The starting design is a 66-residue minibinder that lays two helices against a DUF4351 domain-containing protein.

Target sequence: MAKMHFSSEERPKVKLECLRMIVTLRLDSARIHLLSGFVDTYLRLNMAEQQIFEQELHRIQPQEEAQVLRIVTSWMEEGLQQGRQEGRQEEACKLILRFVQQRFPEQASGFAPQIQALNLTQLEALSDRLFGFESATELETWLRENPTEGNPT

Starting binder: DRERRARIDEAIRELAYRIGYRLYPQLREERRERGLNDDDDREIRREAERVAEAFYRRLARAFASR

Co-folded model of the target and the binder:
């Protein structure tokens, strides 16, 4: 949340005016992206504020509305793409942890942090091998052979 | 009410200058790519402040028409 002292009613109006100014300044695309991204981060809106923003957006001139919508749509597309990637990783991780808890219940808590640190590709590779493991030692060996970056020890 | 208007004016002024100065690193890099020397800091600052003043005037007008 921005540290500026705007009220919940003020924040969406301020955000809209900033975006309108950005689209009227005839900036190149790199500067538009830089400034609009800054505005979005600085003035992150909650659900109620977002509704006010959308109401105000529909009340401006159609040409300006279209340009601002292009910016907002690009943010939404980037967020949806990131959410889909993160959702796939989380679901794969949950399924693998469930299997490990069923197969190796006494060791499962020891493996959980390492499994949670795996990326989607690694989780998929693990799921292909998991049914073939007969002991927790085989899982431990696999994890040692497939280390993660940033996995703290 | 005077406190509310003063709060909003201070807030939009700070926001406007943060927006203008967000451009500073890019403006400096663009000048370096053109071979301009480091003595150009004043011109870079003036350009960032010109953008900030434009945002401030727009925001001030939008909130003054209450």
């Amino acid at each position: 949340m921005a540290k500026m002292h705007f009220s919940s009613e003020e924040r969406p109006k301020v955000k809209l005016e900033c975006l309108r100014m950005i689209v009227t300044l005839r900036l190149d695309s790199a500067r538009i992206h830089l400034l609009s991204g800054f505005v979005d981060t600085y003035l992150r809106l909650n659900m109620a504020e977002q509704q006010i923003f959308e109401q105000e957006l529909h009340r401006i001139q159609p040409q300006e509305e279209a340009q601002v919508l292009r910016i907002v749509t690009s943010w939404m597309e980037e967020g949806l793409q990131q959410g889909r990637q993160e959702g796939r990783q989380e679901e794969a991780c949950k399924l693998i942890l469930r299997f490990v808890q069923q197969r190796f219940p006494e060791q499962a808590s020891g493996f959980a942090p390492q499994i949670q640190a795996l990326n989607l590709t690694q989780l998929e590779a693990l799921s292909d091998r998991l049914f073939g493991f007969e002991s927790a030692t085989e899982l431990e060996t696999w994890l040692r052979e497939n280390p993660t970056e940033g996995n703290p020890t | 009410d005077r406190e509310r208007r003063a709060r909003i004016d201070e807030a939009i002024r700070e926001l406007a200058y943060r927006i203008g100065y967000r451009l500073y690193p890019q403006l400096r890099e663009e000048r370096r790519e053109r071979g301009l020397n480091d003595d150009d800091d004043r011109e870079i600052r003036r350009e960032a402040e010109r953008v900030a003043e434009a945002f401030y005037r727009r925001l001030a007008r939008a909130f003054a028409s209450r």

The binder's first helix runs from the target's Phe6 and Glu10 past Phe38 and Leu35 to Arg31. Its second helix covers the target helix bearing Val14, Cys18, Met21 and Leu25. All structures and binding outcomes here are computed, not measured. Each round makes replacements in the baseline, the best binder so far.

Problem: Binder Ile12 touches target Phe6, Arg18 meets target Phe38 and hydrogen-bonds to Tyr42, and Leu59 rests on target Cys18. Do I12L, R18K and L59P leave predicted binding unchanged?

Solution: No, it falls sharply, and the binder cannot be placed reliably. Proline probably disrupts the second helix, though the other replacements may contribute.

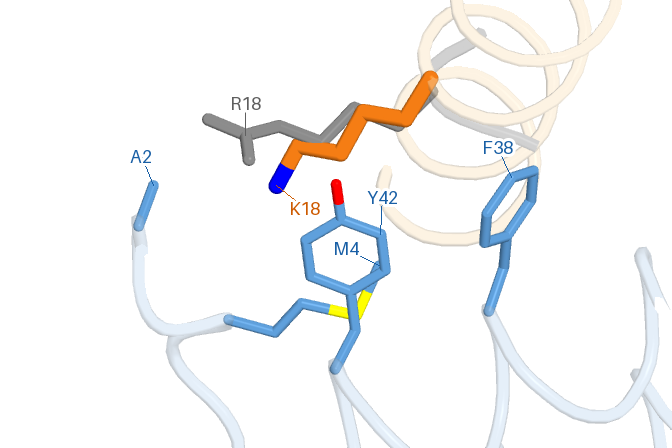
R18K beside target Met4, Phe38 and Tyr42, with the old side chain gray, the new one orange and target residues blue. Only one of the repeated predictions is pictured each time, with dashes for its possible hydrogen bonds; the text counts only contacts that most of the models share.

Problem: Binder Glu10, in the first helix, makes no lasting target contact. Is E10A good or bad for predicted binding?

Solution: Good, and it enters the baseline. Alanine makes no lasting contact either, so the interface offers no explanation; its preference for helices may help.

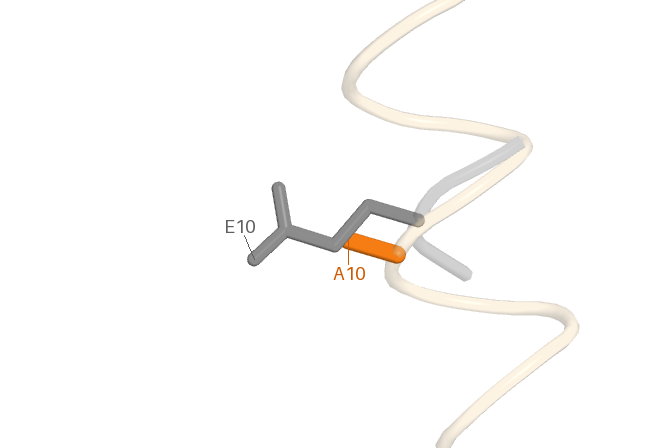
E10A, with no target residue close enough to draw.

Problem: Binder Phe55, in the second helix, nestles among target Cys18, Met21, Ile22 and Leu25. Would F55L be a gain or a loss for modelled binding?

Solution: A large loss, leaving no dependable arrangement. Leucine is hydrophobic too, but probably too small to fill this patch.

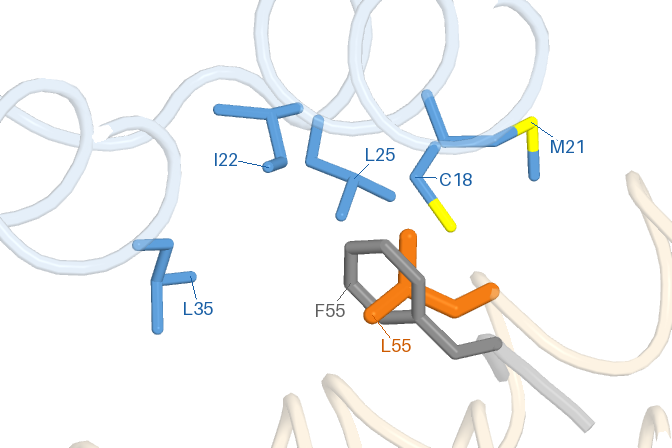
F55L among target Cys18, Met21, Ile22, Leu25 and Leu35.

Problem: Binder Ala11 lies against target Phe6. Does A11L leave expected binding unchanged?

Solution: No, it drops steeply, and the docking becomes uncertain. The first helix may pass too close to the target's loop to admit a larger side chain.

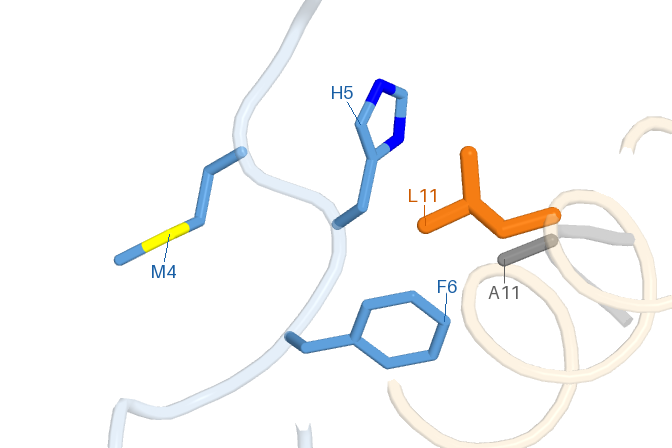
A11L near target Met4, His5 and Phe6.

Problem: Binder Ile8 touches target Glu10, Arg22 spans target Leu34, Leu35 and Phe38, and Arg34 has no steady partner. Are I8L, R22H and R34A good or bad for predicted binding?

Solution: Good, and all three carry forward. Leu8 now meets target Phe6, His22 keeps target Leu34 and Phe38, and Ala34 stays off the interface. An aromatic ring plausibly suits a hydrophobic side chain better than glutamate does, but no single replacement can be credited.

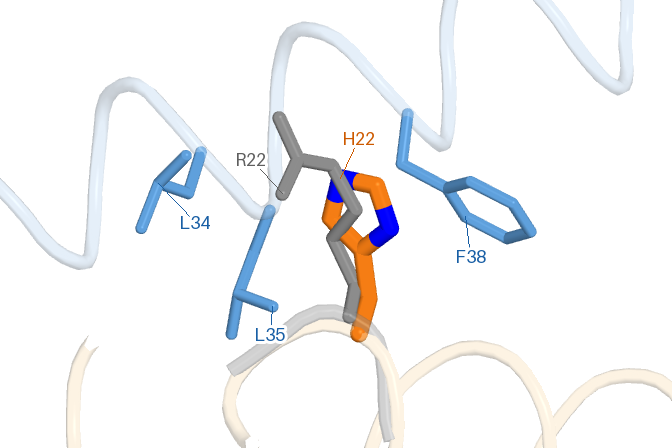
R22H beside target Leu34, Leu35 and Phe38.

Problem: Binder Arg7 hydrogen-bonds to the target's His5 backbone and forms a salt bridge with its Glu10. Binder Leu15 touches target Phe6 and Tyr42, while Glu30 pairs with target Arg31 near Asp28. Would R7K, L15R and E30D bring a predicted gain or loss?

Solution: A heavy loss, with no trustworthy complex. Burying a charge at position 15 is a likely cause, although both salt bridges could also suffer.

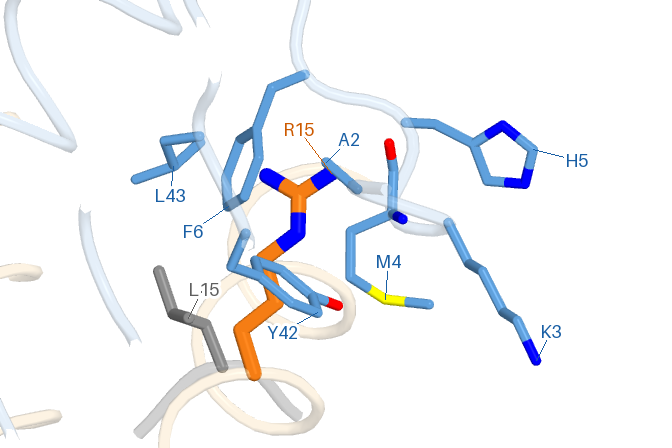
L15R, laid onto the earlier design's pose, near target Met4, Phe6 and Tyr42.

Problem: Binder His22 contacts target Leu34 and Phe38. Does H22Q leave computed binding unchanged?

Solution: No, it goes up, and Gln22 joins the baseline. It touches only target Phe38, so added contact is not the reason. A flexible amide may simply fit here more easily than a ring.

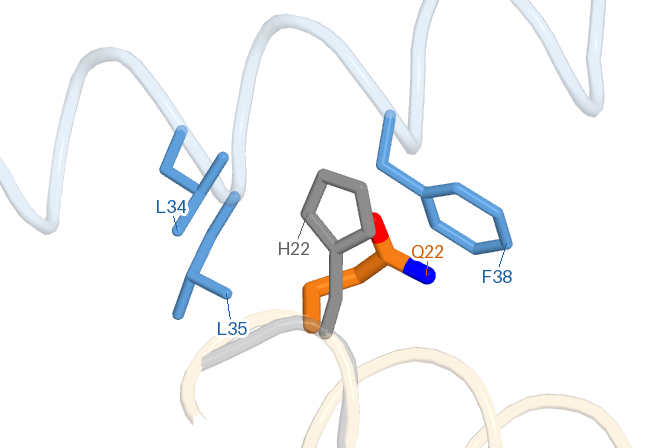
H22Q near target Leu34, Leu35 and Phe38.

Problem: Binder Arg18 leans on target Phe38 and Tyr42, Gln26 grazes target Ala30, Arg31 and Leu34, and Val51 only just reaches target Leu25. Good or bad for modelled binding: R18N, Q26H and V51I?

Solution: Good, and all are kept. Asn18 retains target Phe38, His26 settles against target Arg31 and Leu34, and Ile51 rests on target Leu25. Elsewhere, binder Arg4, Leu23 and Ala54 pick up target Glu10, Leu34 and Met21, respectively. Closer packing probably helps, though the individual contributions are unknown.

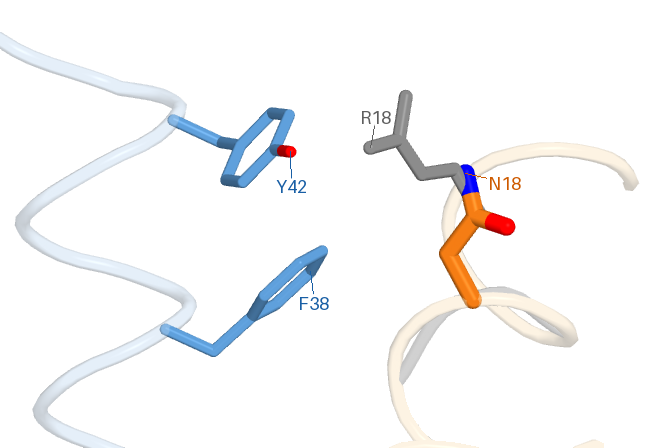
R18N beside target Phe38 and Tyr42.

Problem: Binder Gln22 still touches target Phe38. In this new setting, would Q22H be a gain or a loss for predicted binding?

Solution: A loss, so glutamine stays. Histidine keeps target Phe38, and contacts appear elsewhere, including a salt bridge from binder Glu47 to target Arg31. However, binder Ile19 loses target Leu35, and Leu23 loses target Arg31 and Leu34, suggesting that the ring unsettles its neighbours.

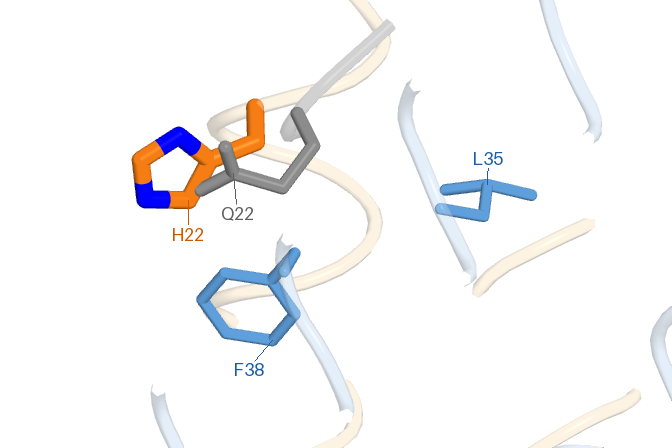
Q22H near target Leu35 and Phe38.

Problem: Binder Arg7 holds target His5 and Glu10, Glu14 brushes target Lys3, and Leu23 sits among target Arg31, Leu34 and Leu35. Do R7M, E14D and L23F leave expected binding unchanged?

Solution: No, it plunges, and the binder's position is unresolved. Methionine cannot reproduce arginine's polar bonds, aspartate suits helices poorly, and phenylalanine may crowd its site; any could be responsible.

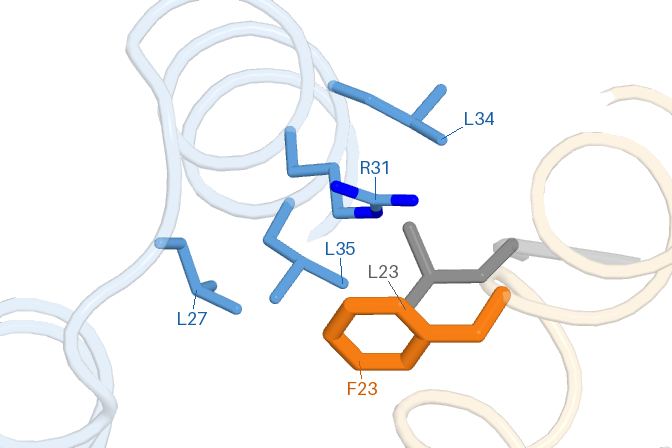
L23F among target Leu27, Arg31, Leu34 and Leu35.

Problem: Binder Leu15 touches target Met4 and Phe6, Ala54 meets target Met21, and Phe63 covers target Glu10, Lys13 and Val14. Are L15I, A54Y and F63L good or bad for computed binding?

Solution: Very bad, and no convincing fit emerges. All three reshape packing surfaces, perhaps adding too much bulk at position 54 and removing too much at 63.

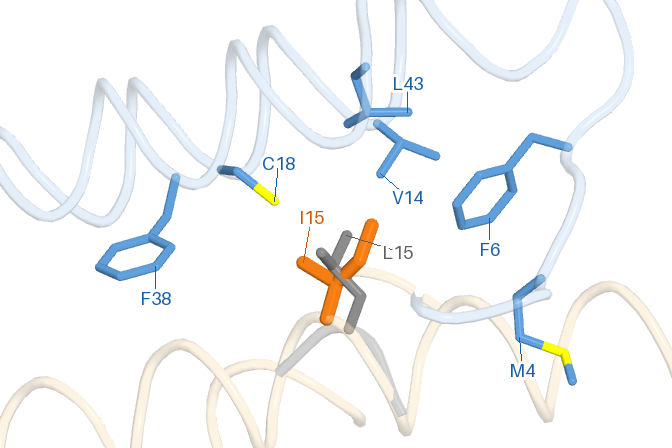
L15I near target Met4, Phe6, Val14 and Phe38.

Problem: Binder Glu3, early in the first helix, has no stable target partner. Would E3A be a predicted gain or loss?

Solution: Neither one, and the baseline stands. Alanine also lacks a partner, consistent with a position outside the interface.

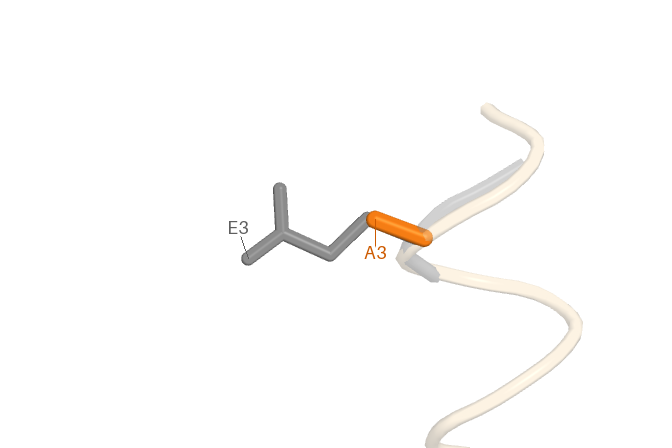
E3A, with no target residue near enough to show.

Problem: Binder Phe55 now reaches target Leu35 as well as Cys18, Met21, Ile22 and Leu25. Does F55L leave modelled binding unchanged on this baseline?

Solution: No, it again falls sharply. Leu55 retains only target Cys18 and Met21. Binder Leu59 gains target Glu17, but Leu23 and Ala54 lose contacts, and Arg58 loses its hydrogen bond to target Thr24. The broad ring apparently seats the surrounding interface too.

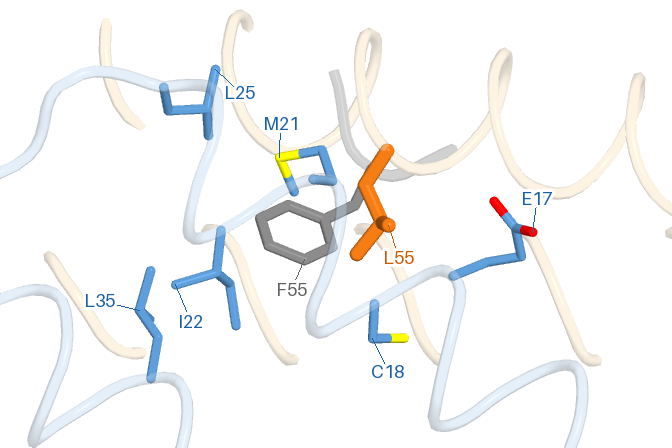
F55L beside target Cys18, Met21, Ile22, Leu25 and Leu35.

Problem: Binder Gln22 meets target Phe38, His26 meets target Arg31 and Leu34, and Leu59 covers target Val14 and Cys18. Good or bad for predicted binding: Q22F, H26V and L59K?

Solution: Very bad, with the binding mode left in doubt. Lysine's charge on a hydrophobic patch is a plausible culprit, but it is not tested alone.

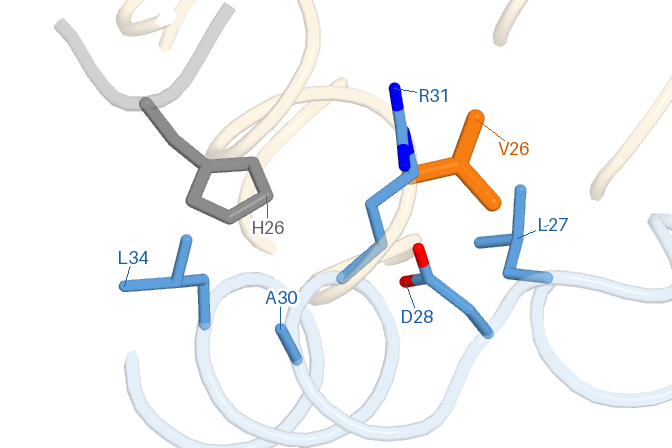
H26V, laid onto the earlier design's pose, near target Ala30, Arg31 and Leu34.

Problem: Binder Arg4 forms a salt bridge with target Glu10. Would R4Y be a gain or a loss for expected binding?

Solution: Neither one, so arginine remains. Tyrosine hydrogen-bonds to the same glutamate, which seems an adequate substitute.

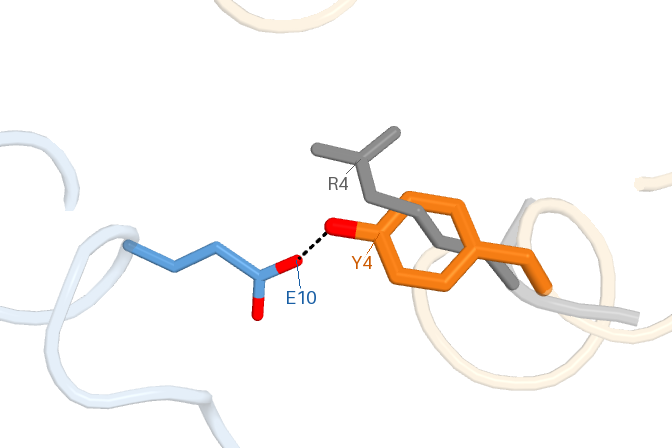
R4Y beside target Glu10.

Problem: Binder Arg7 bonds to target His5 and Glu10, Leu8 touches target Phe6, and Gln22 touches target Phe38. Do R7Y, L8F and Q22P leave computed binding unchanged?

Solution: No, it drops a long way, and no reliable placement is found. A lost salt bridge, crowding by the new rings and a proline within the first helix could each contribute.

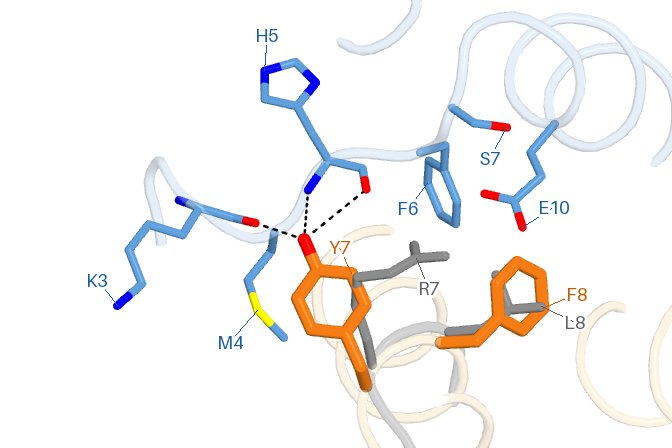
R7Y and L8F near target His5, Phe6 and Glu10.

Problem: Binder Ile51 rests on target Leu25. Is I51M good or bad for modelled binding?

Solution: Bad. Methionine still reaches target Leu25, and binder Leu59 gains target Glu17, but binder Ile19, Leu23 and Ala54 lose target Leu35, Leu34 and Met21, respectively. The longer chain may shift how both helices sit.

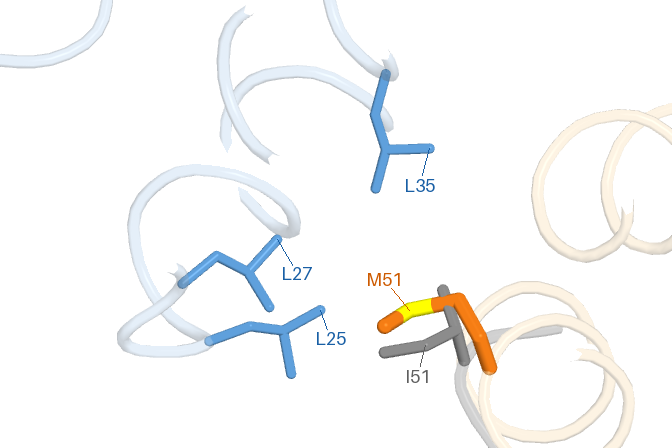
I51M near target Leu25, Leu27 and Leu35.

Problem: With binder Ile51 still against target Leu25, would I51A be a predicted gain or loss?

Solution: A large loss, with no credible docked structure. Alanine probably leaves a gap that isoleucine fills.

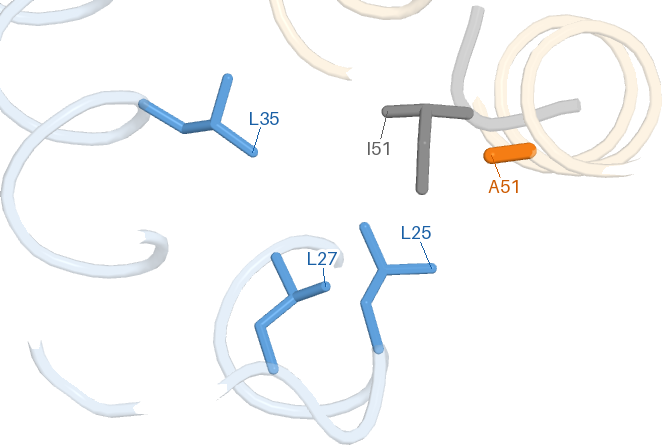
I51A beside target Leu25, Leu27 and Leu35.

Problem: Binder Arg7 engages target His5 and Glu10, Leu15 contacts target Met4 and Phe6, and Phe63 lies over target Glu10, Lys13 and Val14. Do R7H, L15M and F63Y leave predicted binding unchanged?

Solution: No, it falls steeply, and the complex is too uncertain to read. Short, mostly neutral histidine probably cannot keep arginine's bonds, though the other replacements may also disturb packing.

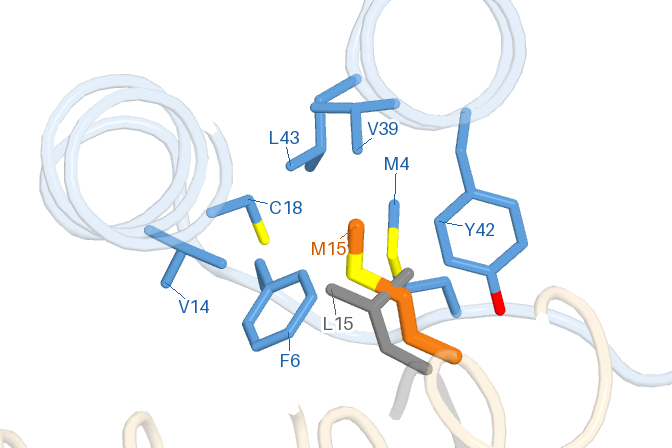
L15M among target Met4, Phe6, Val14 and Tyr42.

The best design is the baseline from round eight, carrying I8L, E10A, R18N, R22Q, Q26H, R34A and V51I. It is predicted to bind far better than the start, with a confidently modelled interface.

Final binder: DRERRARLDAAIRELAYNIGYQLYPHLREERREAGLNDDDDREIRREAERIAEAFYRRLARAFASR

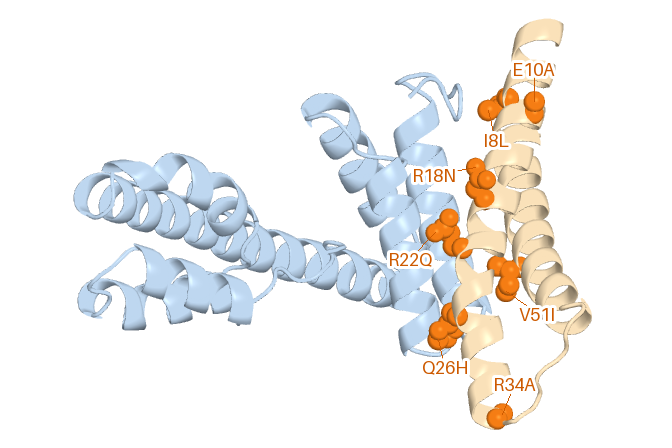
The whole final complex, with the target pale blue, the binder pale orange and side chains that differ from the start as orange spheres.

For this target, the predictions favor a closely fitted hydrophobic face. The clearest preferences are a broad ring at binder Phe55 for the patch around target Met21 and Ile22, branched Ile51 against target Leu25, small Ala11 against target Phe6, and glutamine over histidine at binder position 22. Binder Leu8, Ile12, Leu15, Ile19, Leu23, Leu59 and Phe63 complete that face, with Asn18 and His26 alongside, though none is tested alone.

Around it, the models favor polar partners: binder Arg7 for target His5 and Glu10, Glu30 for target Arg31, and Arg58 for target Glu17 and Thr24, while position 4 accepts arginine or tyrosine. They argue against shrinking binder positions 51 and 55 or enlarging position 11. Less directly, from grouped replacements, they also disfavor replacing Arg7, putting charges at positions 15 and 59, and introducing proline into either helix.